# Editing a minibinder against a GIY-YIG nuclease family protein

The surface this binder covers is an arginine-rich patch of helices and loops on a GIY-YIG nuclease family protein from Actinomycetes. All structures and effects on binding are computed estimates, untested by experiment.

Target sequence: MMTDPLDLTAFTGWFTFQGLASADVPKEAGVYVVVRPTDAPPEFHKDAPYRGDAPVPVAVLEDAWVPHERLVYIGMASLGSKQDGLHRRVRQFRRYGAGGSARHSGGRRIWHLADHGNLIVGWRVTADADARNAERAMIAAFRAQHGVRPFANNAD

Starting binder, 91 residues: MIKITPIDPTEYTENEELEQVPNEILVELAKLVRPALIKLLKGEISEDADIDVDGEPQENEDGEDIIGILAFVEDEEGNEEDQKAFAVTIE

The two are predicted to dock like this:
């Protein structure tokens, strides 16, 4: 049986970043995704709301964009020393975009999207030891389909 | 001997090919990182501030194995208020 790592039916949550402030996000390790629920071409702001990092040039954002693909970021959360897992990581993502001091690499590009308020976050719990491998498999599957990482996964 | 050195958070590598640090090790590293974090922040946080750490084994520019650590100071609601990064080496 082929299991599609990009099958999002096992994912739950699906809150906007604003909604994450009050969401009951699991304190478990796992993987999470950011989905843009539209096929419309992106519009990018030149500036970003975060602190401590330079904005990404629009030309770089345009080059990284994967046309017609709603999945814009794949990430993982380990438990961390306080066992907060996904709860900490997705809220950290949100706080970076609100000008907080914590950084999030996926937010470097995401927060340039004009419609970032419409993005939704979903997650899937894993055992802590499995979270990285699950993220790796999802990114590998995305690369196999598209030849590139998701828009906001900026390694390479 | 364990050495803990602050690094710029922008130098912390995030890559899906990096392995995870076992959670039991992170718990112990949090205890060791705490005094370095307090020193780095120069009294901007209380000595009993709540902190959380996460980390990944990685290589520095010289090809040496390190554990990269992200440390967060948390408020009463568990939200991150500050982030610092460290390189941990064993000699």
């Amino acid at each position: 049986m082929m299991t599609d790592p990009l099958d999002l039916t096992a994912f739950t949550g699906w809150f906007t970043f604003q909604g994450l402030a009050s969401a009951d996000v699991p304190k478990e390790a796992g993987v999470y995704v950011v989905v843009r629920p539209t096929d419309a071409p992106p519009e990018f702001h030149k500036d970003a709301p975060y602190r401590g990092d330079a904005p990404v040039p629009v030309a770089v954002l345009e080059d990284a964009w994967v046309p017609h693909e709603r999945l814009v970021y794949i990430g993982m959360a380990s438990l961390g020393s306080k066992q907060d897992g996904l709860h900490r990581r997705v809220r950290q993502f949100r706080r970076y975009g609100a000008g907080g001091s914590a950084r999030h690499s996926g937010g470097r590009r995401i927060w340039h999207l004009a419609d970032h308020g419409n993005l939704i976050v979903g997650w899937r719990v894993t055992a802590d030891a499995d979270a990285r491998n699950a993220e790796r498999a999802m990114i590998a599957a995305f690369r196999a389909q598209h030849g590139v990482r998701p828009f906001a996964n900026n390694a390479d | 001997m364990i050495k803990i050195t602050p690094i710029d958070p922008t130098e912390y590598t995030e890559n899906e090919e990096l392995e995870q640090v076992p959670n039991e090790i992170l718990v112990e590293l949090a205890k060791l990182v705490r005094p370095a974090l307090i020193k780095l922040l120069k009294g901007e946080i209380s000595e009993d501030a709540d902190i959380d750490v996460d980390g990944e084994p990685q290589e520095n520019e010289d090809g040496e194995d390190i554990i990269g650590i992200l440390a967060f100071v948390e408020d009463e609601e568990g939200n991150e208020e500050d982030q610092k990064a460290f390189a941990v080496t064993i000699e």

Each round edits the parent sequence, meaning the best binder so far. Edits are carried forward only when the variant outranks that parent.

## Round 1: p.Asp82Tyr

Q: What is the predicted verdict on p.Asp82Tyr?

A: Strongly detrimental. Binder Asp82, in strand 4, hydrogen-bonds through its backbone to target Ser101. With tyrosine, the binder cannot be placed reliably on the target. The old contact does not involve the side chain, so it leaves the drop unexplained.

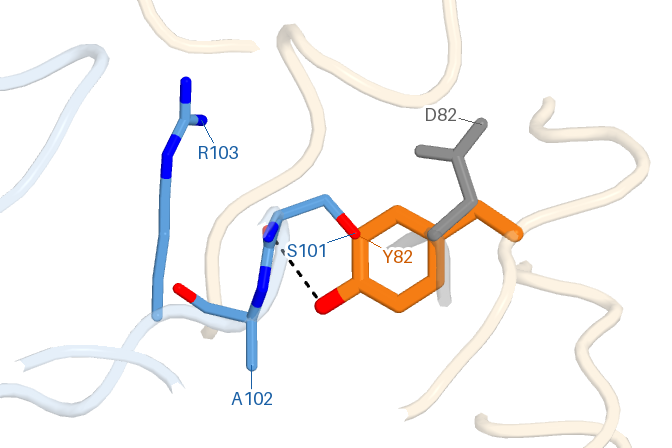
The p.Asp82Tyr edit, with the old side chain gray, the new one orange, and target Ser101, Ala102 and Arg103 blue. The close-ups each come from a single predicted structure, whose polar contacts are dashed; the text follows the consensus of the predictions, so the two can differ.

## Round 2: p.Asp82Phe

Q: Would swapping the parent sequence for the p.Asp82Phe variant improve predicted binding?

A: No, it is a large setback. The complex again becomes uncertain, including the backbone bond to target Ser101. Since phenylalanine lacks tyrosine's hydroxyl, added bulk or lost charge is the likelier problem in this parent.

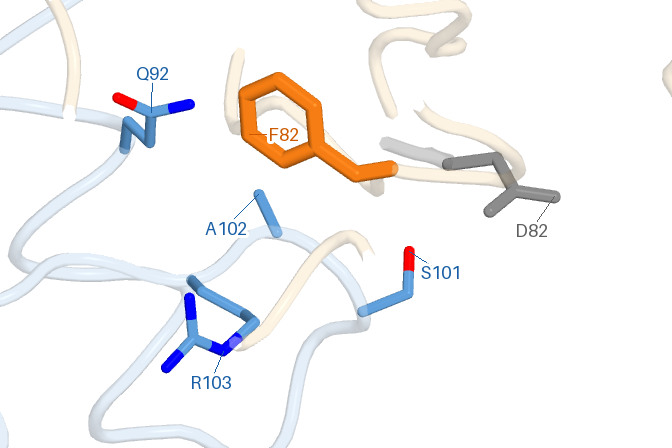
The p.Asp82Phe variant overlaid on the earlier pose, with target Gln92, Ser101, Ala102 and Arg103.

## Round 3: p.Val27Ser and p.Glu56His

Q: Do p.Val27Ser and p.Glu56His leave predicted affinity intact?

A: No, predicted affinity drops sharply. Binder Val27, in helix 1, grazes target Ser81 and Gln83, while binder Glu56, in strand 2, forms a salt bridge with target Arg132. The variant has no dependable placement. A mostly neutral histidine would probably forfeit that bridge, but neither edit is tested alone.

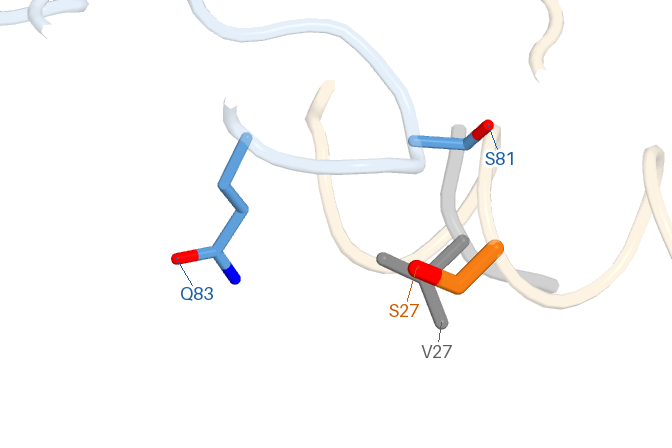
The p.Val27Ser edit beside target Ser81 and Gln83.

## Round 4: p.Gln20Asn

Q: Should the p.Gln20Asn variant be considered a downgrade from the parent sequence?

A: Yes, a large predicted downgrade. The binder's loop residue Gln20 rests against target Met76 and Arg132 and hydrogen-bonds to the backbone of target Asp128 and Arg132. No convincing complex emerges with asparagine, which keeps the amide but is one carbon shorter and may not reach.

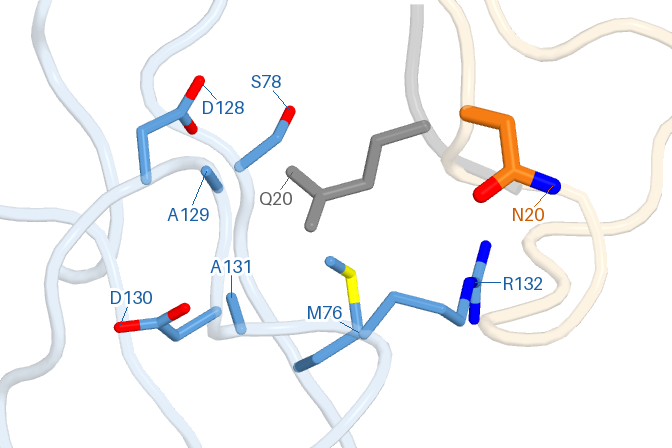
The p.Gln20Asn variant overlaid on the earlier pose, with target Met76, Asp128 and Arg132.

## Round 5: p.Gln20Glu and p.Asp52Tyr

Q: What is the predicted verdict on p.Gln20Glu with p.Asp52Tyr?

A: Strongly detrimental. Binder Asp52, in strand 2, hydrogen-bonds to target Ser81 and Lys82 and pairs with the charge of target Arg88. Tyrosine removes that acid, while glutamate cannot donate hydrogen bonds to the target backbone as binder Gln20 can. Either change could explain why the variant's position is unresolved.

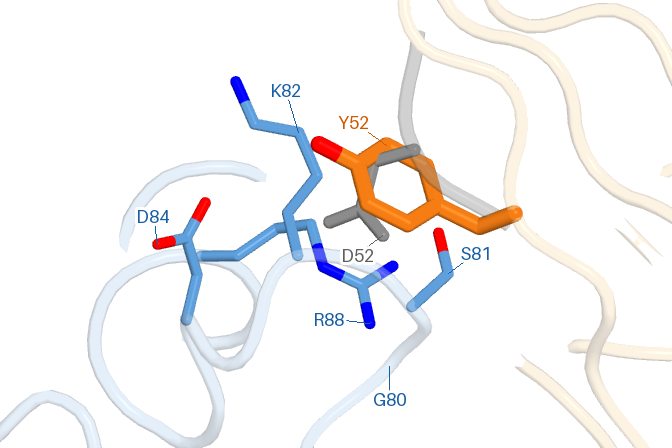
The p.Asp52Tyr edit overlaid on the earlier pose, with target Ser81, Lys82, Asp84 and Arg88.

## Round 6: p.Val27Pro

Q: Would replacing the parent sequence with the p.Val27Pro variant improve modelled binding?

A: No, it is a major setback. Binder Val27 only brushes target Ser81 and Gln83, yet proline leaves no trustworthy arrangement. Proline lacks a backbone amide hydrogen and may distort the binder's helix 1.

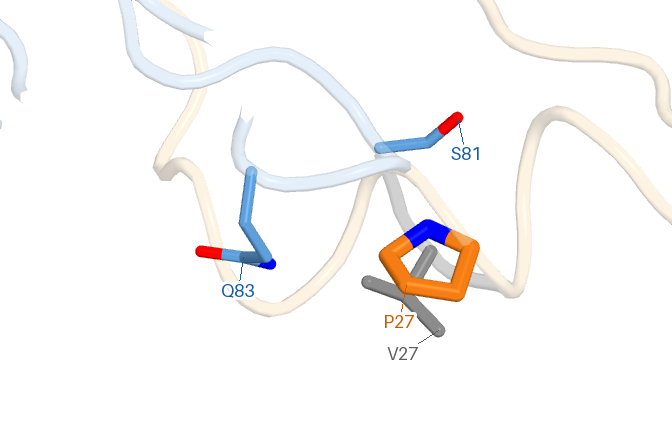
The p.Val27Pro variant overlaid on the earlier pose, with target Ser81 and Gln83.

## Round 7: p.Thr10Glu and p.Leu18Met

Q: Is affinity expected to stay intact with p.Thr10Glu and p.Leu18Met?

A: No, computed affinity falls steeply. In the binder's loops, Thr10 lightly touches target Asp53 and Arg103, and binder Leu18 makes backbone hydrogen bonds to target Arg132 and Arg136. The variant cannot be positioned with confidence, and these contacts do not reveal which edit is responsible.

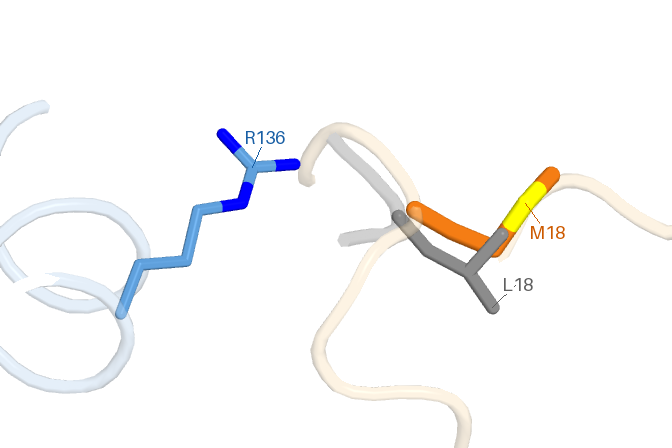
The p.Leu18Met edit beside target Arg136.

## Round 8: p.Phe72Asp

Q: Should we regard the p.Phe72Asp variant as a downgrade?

A: No, it is a predicted upgrade and becomes the parent sequence. Binder Phe72, in strand 3, hardly engages target Arg88 and Gln92. Aspartate forms a salt bridge with the former and a hydrogen bond with the latter, which plausibly suits this polar helix better. Nearby, binder Glu74 trades its bridge to target Lys82 for bridges to target Arg91 and Arg95, and escapes the like charge of target Asp84.

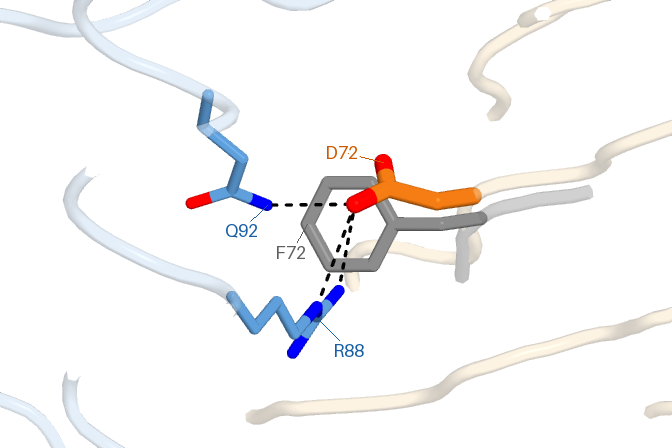
The p.Phe72Asp edit beside target Arg88 and Gln92.

## Round 9: p.Asn23Ser

Q: What is the computed verdict on p.Asn23Ser?

A: Highly detrimental. Binder Asn23, in helix 1, hydrogen-bonds to target Gln83 and the backbone of target Gly80. Serine leaves the binding arrangement in doubt, perhaps because its short side chain cannot span those partners.

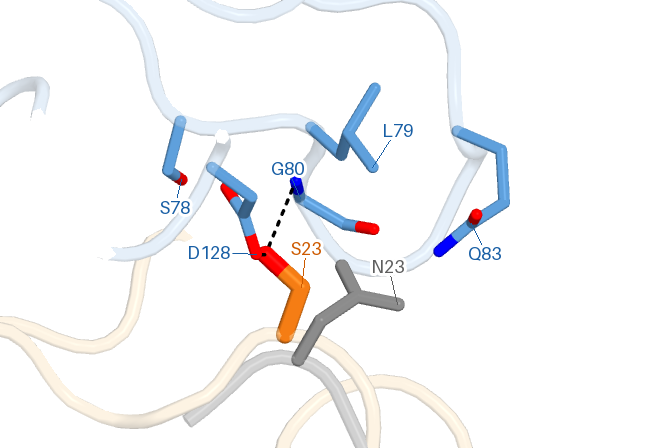
The p.Asn23Ser edit beside target Ser78, Leu79, Gly80 and Gln83.

## Round 10: p.Gln20His

Q: Would trading the parent sequence for the p.Gln20His variant improve predicted binding?

A: No, it is a large setback. No reliable complex is modelled. Histidine can make hydrogen bonds, but its rigid ring may not reproduce glutamine's fit against target Met76 and the backbone of target Asp128 and Arg132.

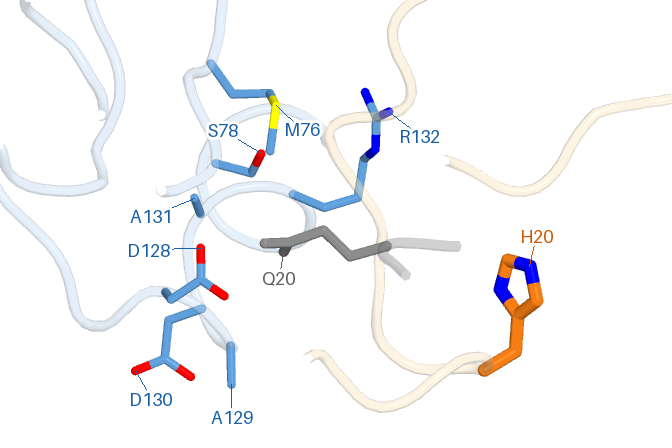
The p.Gln20His variant overlaid on the earlier pose, with target Met76, Asp128 and Arg132.

## Round 11: p.Glu81Asp and p.Asp82Phe

Q: Do p.Glu81Asp and p.Asp82Phe leave predicted affinity unchanged?

A: No, predicted affinity increases, and both edits are carried forward. The old strand 4 residues each skim target Ser101. Binder Asp81 now forms salt bridges with target Arg91 and Arg95, while binder Phe82 makes no steady target contact. The gain comes despite losses that include the bridge from binder Asp50 to target Lys82.

The shorter acid may place its charge better, but p.Glu81Asp is not tested alone. Since p.Asp82Phe fares badly in round 2, its effect appears to depend on the surrounding sequence.

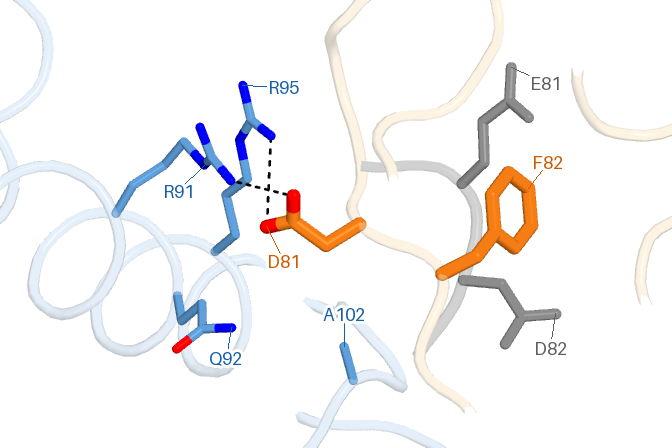
The p.Glu81Asp and p.Asp82Phe edits, with the old binder overlaid on the new pose beside target Arg91, Gln92, Arg95 and Ala102.

## Round 12: p.Asp72Tyr

Q: Does the p.Asp72Tyr variant count as a downgrade from the parent sequence?

A: No, it is a predicted upgrade and becomes the new parent. Binder Tyr72 lies against target Gln92, giving up aspartate's hydrogen bond there and its bridge to target Arg88. Binder Gln83 also gains packing against target Arg103. Closer packing may outweigh the lost polar contacts, especially as other binder acids still pair with target Arg88.

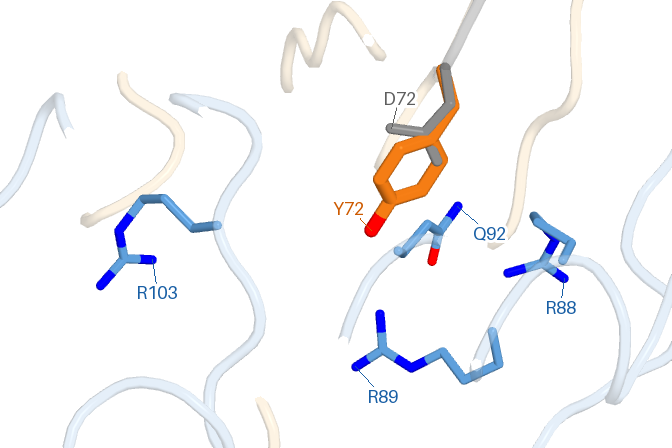
The p.Asp72Tyr edit beside target Arg88, Arg89, Gln92 and Arg103.

## Round 13: p.Tyr72Met

Q: What is the predicted verdict on p.Tyr72Met?

A: Strongly detrimental. Methionine contacts target Arg88 as well as Gln92, but the binder shifts. Binder Thr10 loses its packing against target Arg103, and binder Glu17 loses its packing and salt bridge with target Arg136. As aspartate outranks phenylalanine and tyrosine outranks methionine, this position may prefer a polar tip.

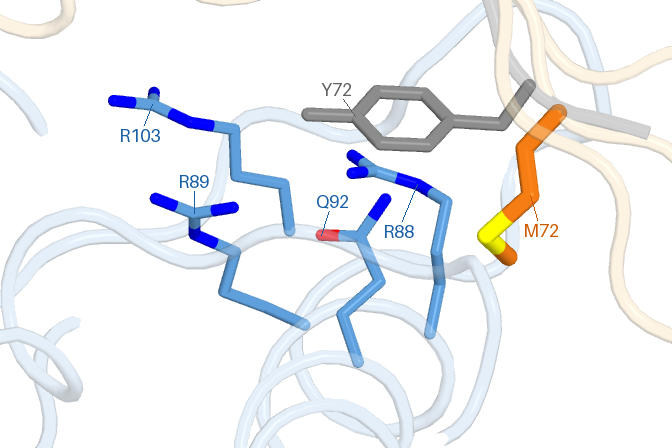
The p.Tyr72Met edit beside target Arg88, Arg89, Gln92 and Arg103.

## Round 14: p.Asp52Tyr and p.Val53Ile

Q: Would adopting p.Asp52Tyr and p.Val53Ile improve modelled binding?

A: No, it is a major setback. In the parent, binder Asp52 and Val53 hydrogen-bond to the target loop around Ser81, and the aspartate bridges to target Arg88. The variant sits differently, with binder Tyr52 against target Arg103 and the backbone of binder Ile53 bonded to target Ser101 and Ala102. Round 5 also casts suspicion on p.Asp52Tyr, though neither round isolates it.

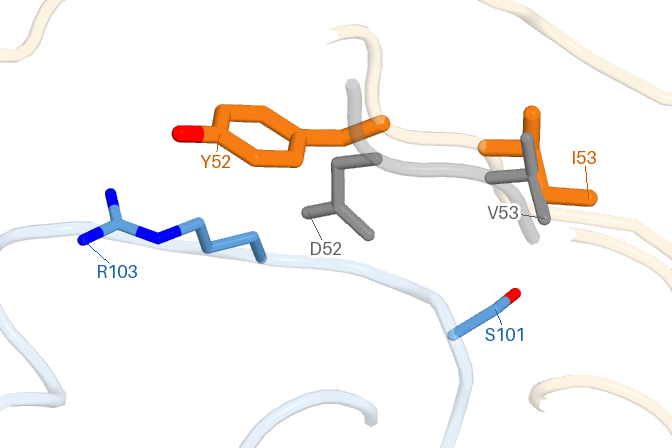
The p.Asp52Tyr and p.Val53Ile edits, with the old binder overlaid on the new pose beside target Ser101 and Arg103.

## Round 15: p.Asp81Phe

Q: Does p.Asp81Phe leave computed affinity intact?

A: No, predicted affinity drops sharply. Binder Phe81 presses against target Gln92, Arg95 and Ala102 and makes a backbone hydrogen bond to target Ser101, but aspartate's bridges to target Arg91 and Arg95 are gone. Although binder Tyr72 gains contacts too, charge pairing seems to matter more here than added packing.

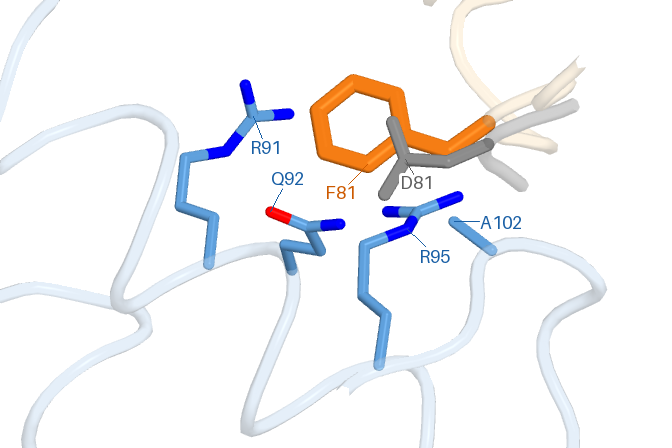
The p.Asp81Phe edit beside target Arg91, Gln92, Arg95 and Ala102.

## Round 16: p.Ile51Tyr

Q: Should the p.Ile51Tyr variant be considered a downgrade?

A: Yes, a large predicted downgrade. The binder's loop residue Ile51 has only glancing contact with target Ser81 and Lys82, and tyrosine leaves the complex poorly defined. The contacts offer no explanation, though the larger ring might disturb the binder's own fold.

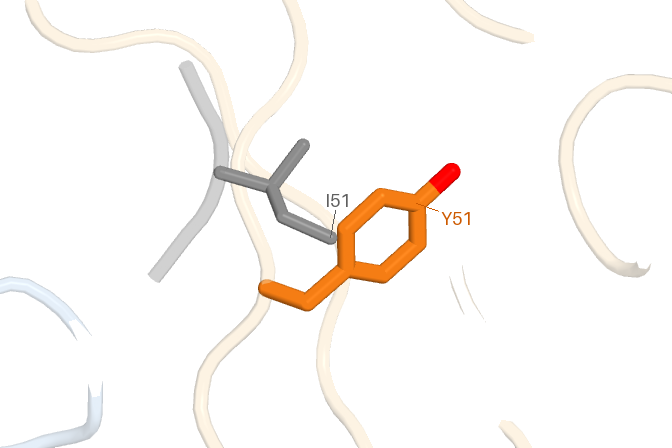
The p.Ile51Tyr variant overlaid on the earlier pose, with no target residue close enough to be drawn.

## The resulting design

The best design is the round 12 variant, which differs from the start by p.Phe72Tyr, p.Glu81Asp and p.Asp82Phe. It ranks far above the start, and its interface is confidently predicted.

Final sequence: MIKITPIDPTEYTENEELEQVPNEILVELAKLVRPALIKLLKGEISEDADIDVDGEPQENEDGEDIIGILAYVEDEEGNEDFQKAFAVTIE

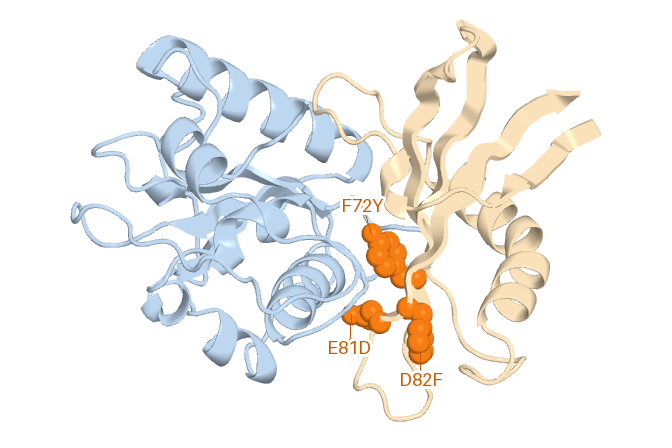
The whole final complex, with the target pale blue, the binder pale orange, and side chains that differ from the start as orange spheres.

## What this target wants from a binder

The predictions favor acids facing the target's arginines. Binder Asp52 and Asp54 pair with target Arg88, binder Glu74 and Asp81 with target Arg91 and Arg95, and binder Glu56 with target Arg132. Binder glutamates 14, 16, 17 and 19 extend this pattern to target Arg89, Arg136 and Arg149.

They also favor well-fitted hydrogen bonds to the target backbone, supplied by glutamine at binder position 20, asparagine at 23, aspartate at 52 and the main chain at 53. At binder position 72, tyrosine against target Gln92 is the best option tried.

The predictions argue against shortening or reshaping the binder's amides at 20 and 23, and against proline at 27, tyrosine at 51, methionine at 72 and phenylalanine at 81. Tyrosine at 52 is suspect on the evidence of paired edits. An aromatic residue at 82 fares poorly in the starting sequence and is accepted only in a later background that includes binder Asp81.